Client: The target is a TetR C-terminal Proteobacteria type domain-containing transcriptional regulator from Hyphomicrobiales: MLTRLGKAFVEFLCQPSGISPLRTVMSIAERMPEVGRSFYEAGPMCGITRLGAHLDAQVEARVLKIEDTEVAAAQALDSCQSTMFKPLLFNAGGAPTEERVAYVVGIAVRTFLAAYQRR

The starting minibinder is: MKKEIKSIIKQLDKVEKALDKRIEEAEEFFSKQGFDEFKEFMKEEIKNQKKFLKKVKSELKKKL

Consultant: Every structure and binding change here is a computed prediction, not a measurement.

Client: How would the binder fare with F29Y, F38L and F52K?

Consultant: Likely better, by prediction, making this the current lead. Y29 still rests against target F12, and its hydroxyl adds a hydrogen bond to target E11. That may outweigh the packing given up by L38 and K52, though no mutation is tested alone.

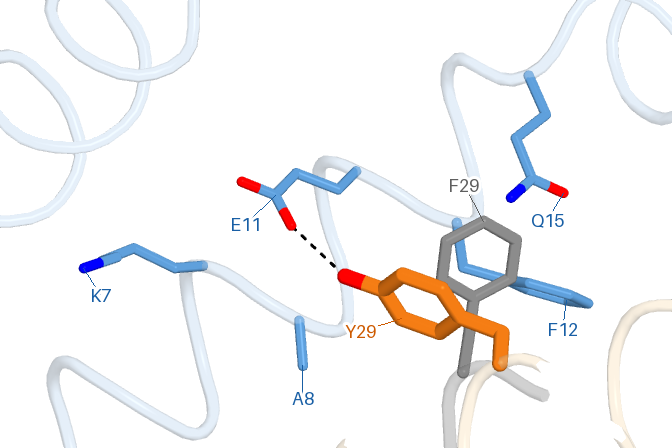
F29Y near target E11 and F12, with the old side chain gray, the new one orange and target residues blue. Dashes in these pictures mark polar contacts in a single prediction; the description keeps to bonds found in a majority of the models.

Client: S7W, F30M and L38W: keep or toss?

Consultant: Toss; predicted binding worsens. W7 reaches target R31, W38 reaches L5, R50 and L51, and M30 preserves its contacts. However, binder L12, V15 and L19 lose hydrophobic partners, so the added bulk may disturb the fit.

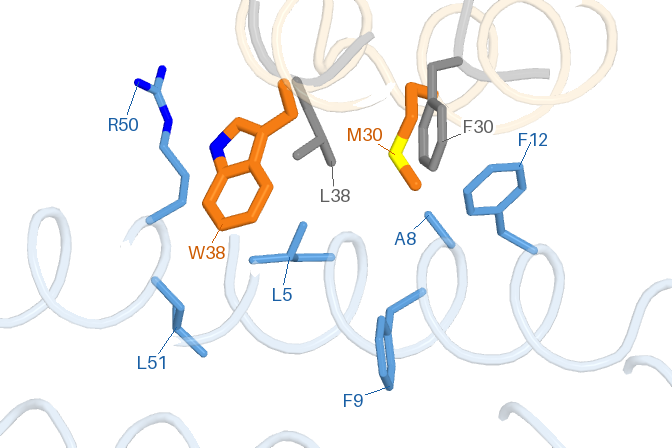
L38W and F30M near target L5, F12 and R50.

Client: How would you categorise L19V with F35Q?

Consultant: Affinity-reducing, by prediction. The shorter V19 hardly reaches target F39. In the binder's loop, polar Q35 retains target R4 but lets go of L5 and A8. Both mutations sacrifice hydrophobic contact, a plausible cause.

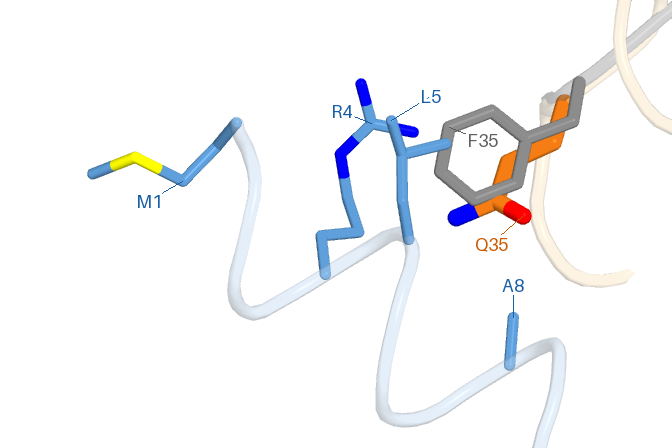
F35Q near target R4, L5 and A8.

Client: Q11Y with K52S is predicted to bind about as well as the current lead: true or false?

Consultant: False; it is predicted to bind worse. Y11 keeps target T24 but loses I28 and the hydrogen bond to R31, while S52 settles against F39 and A42. The binder also sits differently, making blame hard to assign.

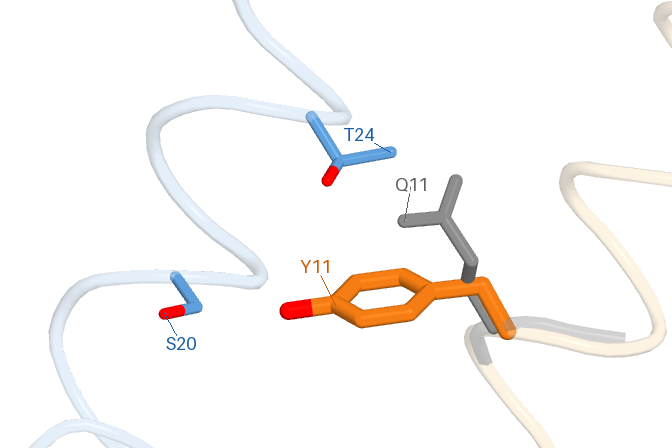
Q11Y near target S20 and T24, with the old binder laid onto the new pose.

Client: What if the binder carried L38M and V56I?

Consultant: It is predicted to bind better, so both join the current lead. The old helix 2 residues only grazed the target. Now flexible M38 lies against target L5 and F9, and the larger I56 against E34 and V35, probably filling gaps.

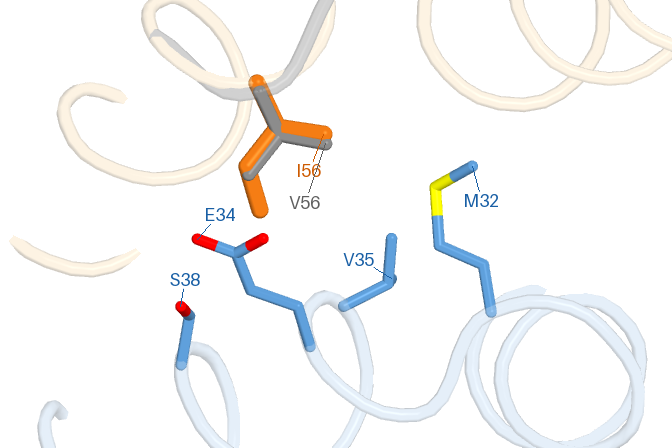
V56I near target E34 and V35.

Client: Keep or toss A26I, N48Q and Q49H?

Consultant: Toss; modelled binding falls sharply. H49 trades a hydrogen bond to target F39's backbone for one to S38, and Q48 makes no lasting contact. I26 still meets target F12, but may crowd it: nearby binder R22 loses its hydrogen bonds to target Q15 and S17.

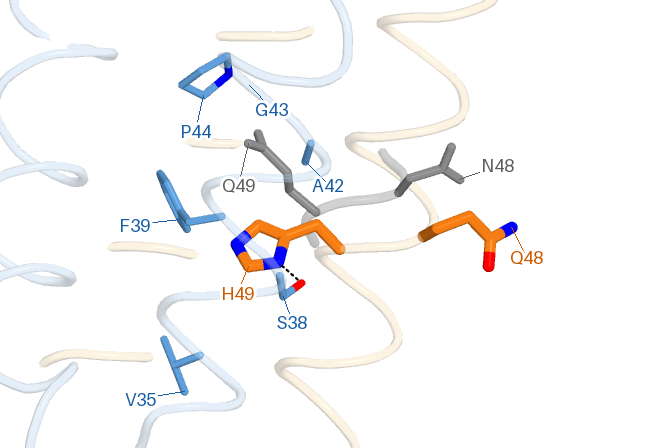
Q49H and N48Q near target S38, F39 and A42.

Client: Which category fits Q11V, V15M and M42I?

Consultant: Strongly affinity-reducing, in the prediction. V11 loses target I28, M15 swaps T24 for F39, and I42 stays on F12. Binder L12 and L19 also lose their contacts, suggesting that helix 1 fits less snugly.

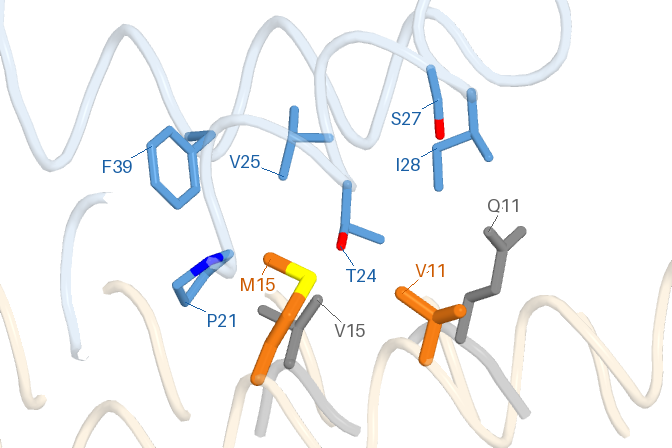
V15M and Q11V near target T24, I28 and F39.

Client: Is it true that A26M with M38T roughly matches the current lead?

Consultant: No, much weaker binding is expected. Short, polar T38 loses target F9 and scarcely touches L5. M26 stays on target F12, but binder R22 again loses two hydrogen bonds, hinting that position 26 has little spare room.

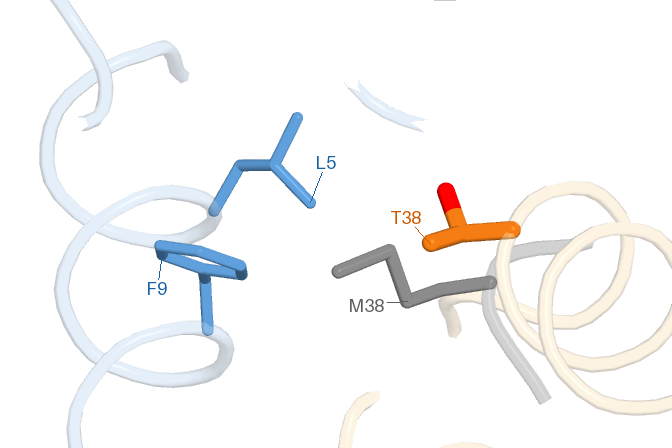
M38T near target L5 and F9.

Client: How would A18F and F35L compare?

Consultant: Likely worse, as modelled. F18 spreads from target P21 onto S17 and S20, while L35 keeps R4 and L5 but loses A8. Binder R22 also drops its bond to target Q15, perhaps disturbed by the neighbouring ring.

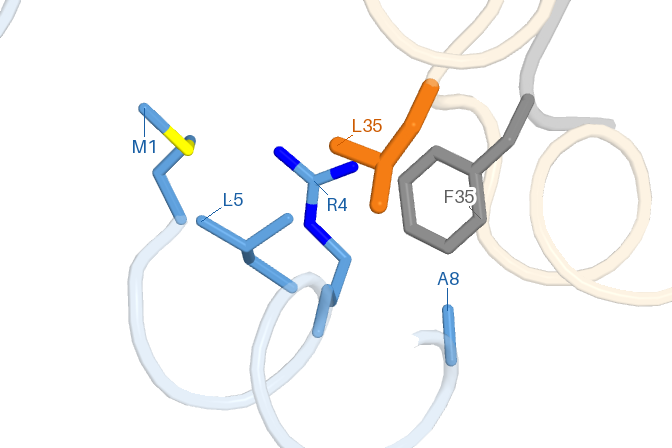
F35L near target R4, L5 and A8.

Client: Would you keep F35L, K57R and E59R?

Consultant: Keep; predicted binding improves, and this becomes the current lead. E59 placed a negative charge beside target E34, whereas R59 forms a salt bridge with it, the likeliest source of the gain. Position 57 stays off the interface, and L35 again loses target A8. Its appearance here points suspicion at A18F in the previous variant.

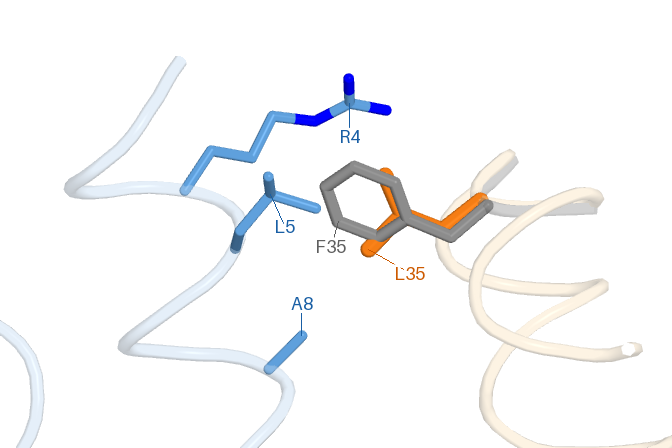
F35L beside target R4, L5 and A8.

Client: How do you classify S7T, L19Y and R59K?

Consultant: As affinity-reducing, computationally. K59 remains positive but loses the salt bridge to target E34, perhaps lacking arginine's reach. Y19 only brushes target F39, and T7 loses a faint contact with R31.

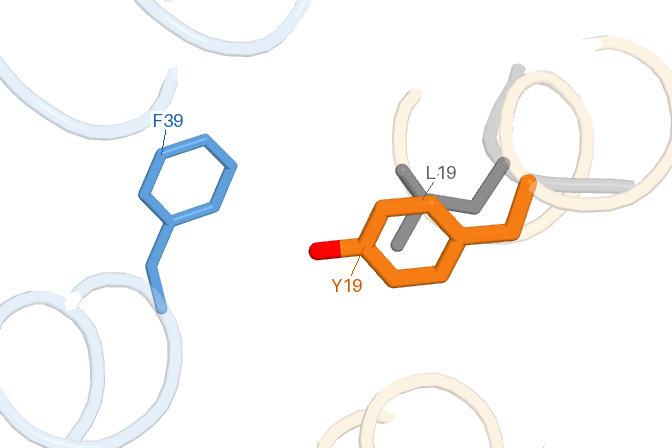
L19Y near target F39.

Client: True or false: E4Q, A18L and L35S leave predicted binding about equal?

Consultant: False; the prediction is weaker binding. Uncharged Q4 gives up the salt bridge to target R31, and small, polar S35 loses R4 and L5. L18 adds target S20, but, as with F18, binder R22 loses its bond to target Q15.

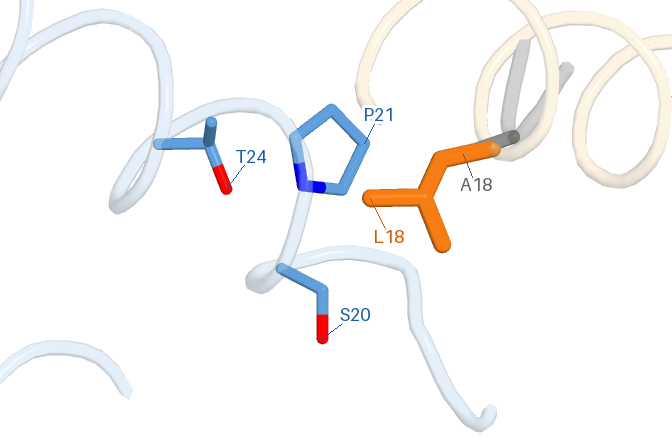
A18L near target S20 and P21.

Client: How would a variant with E4K, E25K and L60E do?

Consultant: It is predicted to do far worse, and its placement is too uncertain to read new contacts. E4 paired with target R31, E25 hydrogen-bonded to S17, and L60 touched M32. Reversing two charges and charging a hydrophobic contact could undermine all three.

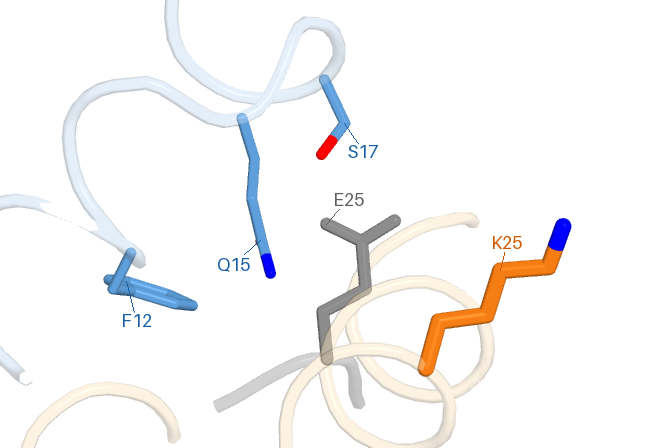
E25K near target F12, Q15 and S17, with the variant laid onto the earlier design's pose.

Client: E45I and I46Y: keep or toss?

Consultant: Keep; computed binding improves, giving a new current lead. I45 exchanges contact with target G43 and a hydrogen bond to G47's backbone for packing against C46. Y46 replaces isoleucine against target F12, and binder M42 gains target F9. Better hydrophobic coverage may explain the result.

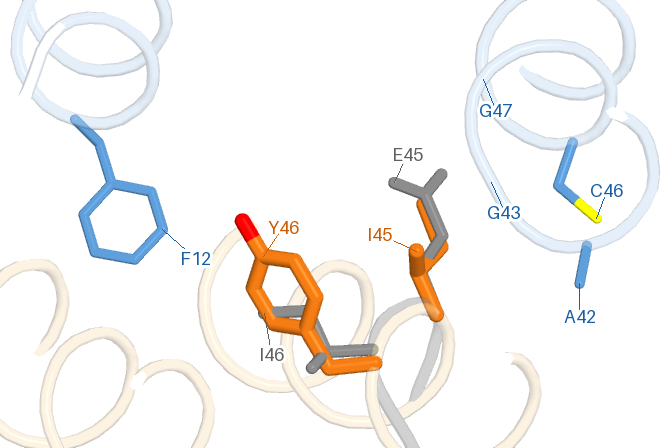
E45I and I46Y near target F12, C46 and G47.

Client: What category do Q11A, M42L and I45M fall into?

Consultant: Affinity-neutral, as modelled, so the current lead stays. A11 keeps target I28 but loses T24 and the R31 hydrogen bond. L42 keeps F12 but loses F9, and M45 moves from C46 to G43. The contacts don't explain why these losses cost so little.

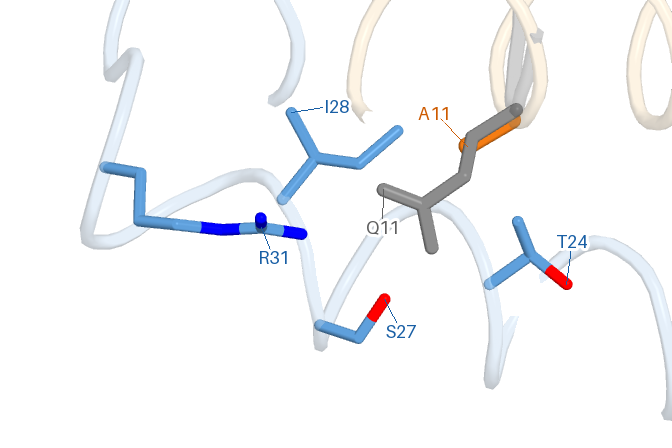
Q11A near target T24, I28 and R31.

Client: L35P with Q49K is predicted to bind about like the current lead: true or false?

Consultant: False; it is expected to bind worse. K49 still touches target F39 and A42 but loses glutamine's backbone hydrogen bond. P35 barely meets target L5 and may reshape the loop, since binder Q33 loses its backbone bond to target R4.

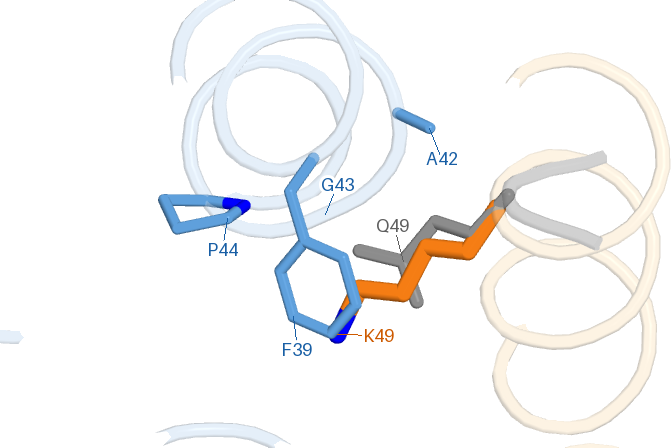
Q49K near target F39, A42 and G43.

Client: And how would L35F with I45L fare?

Consultant: Likely on par, by prediction, leaving the current lead unchanged. F35 adds target R4 and A8 to L5, while L45 shifts from C46 to G43. Both positions seem to tolerate some hydrophobic swaps.

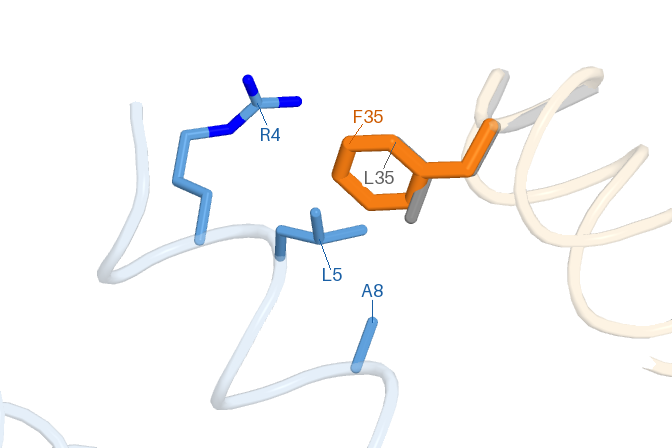
L35F near target R4, L5 and A8.

Client: Which design is best overall?

Consultant: The E45I and I46Y variant, which also carries F29Y, F35L, F38M, F52K, V56I, K57R and E59R. It has a confidently modelled interface and is predicted to bind far better than the start: MKKEIKSIIKQLDKVEKALDKRIEEAEEYFSKQGLDEMKEFMKEIYKNQKKKLKKIRSRLKKKL

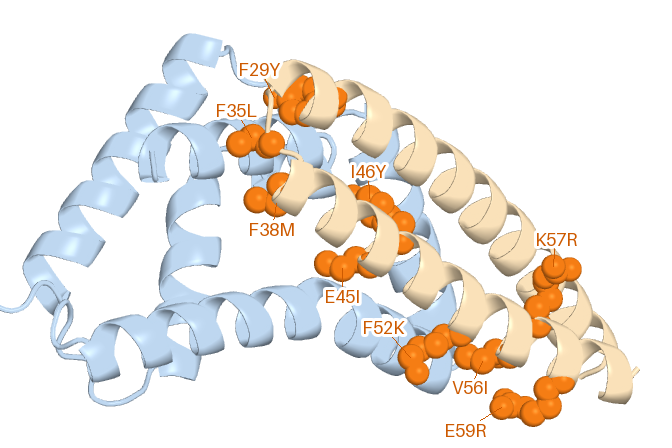
The final complex, with the target pale blue, the binder pale orange and side chains differing from the start as orange spheres.

Client: What does this target want from a binder?

Consultant: The predictions favor hydrophobic coverage of target F12, L5 and F9, through binder Y29, F30, M38, M42 and Y46, with leucine or phenylalanine at 35. Binder I8, L12, V15, I56 and L60 cover the patch from target T24 to V35, and position 45 accepts isoleucine, leucine or methionine.

They also favor matched polar partners: binder E4 with target R31, R59 with E34, Y29 with E11, R22 and E25 with S17, and Q49 with the F39 backbone.

They disfavor enlarging binder A18 or A26, replacing L19 with valine or tyrosine, putting polar residues or proline at 35, using threonine or tryptophan at 38, and placing like charges beside target R31 or E34. Because the mutations come in groups, each single-position preference remains an inference.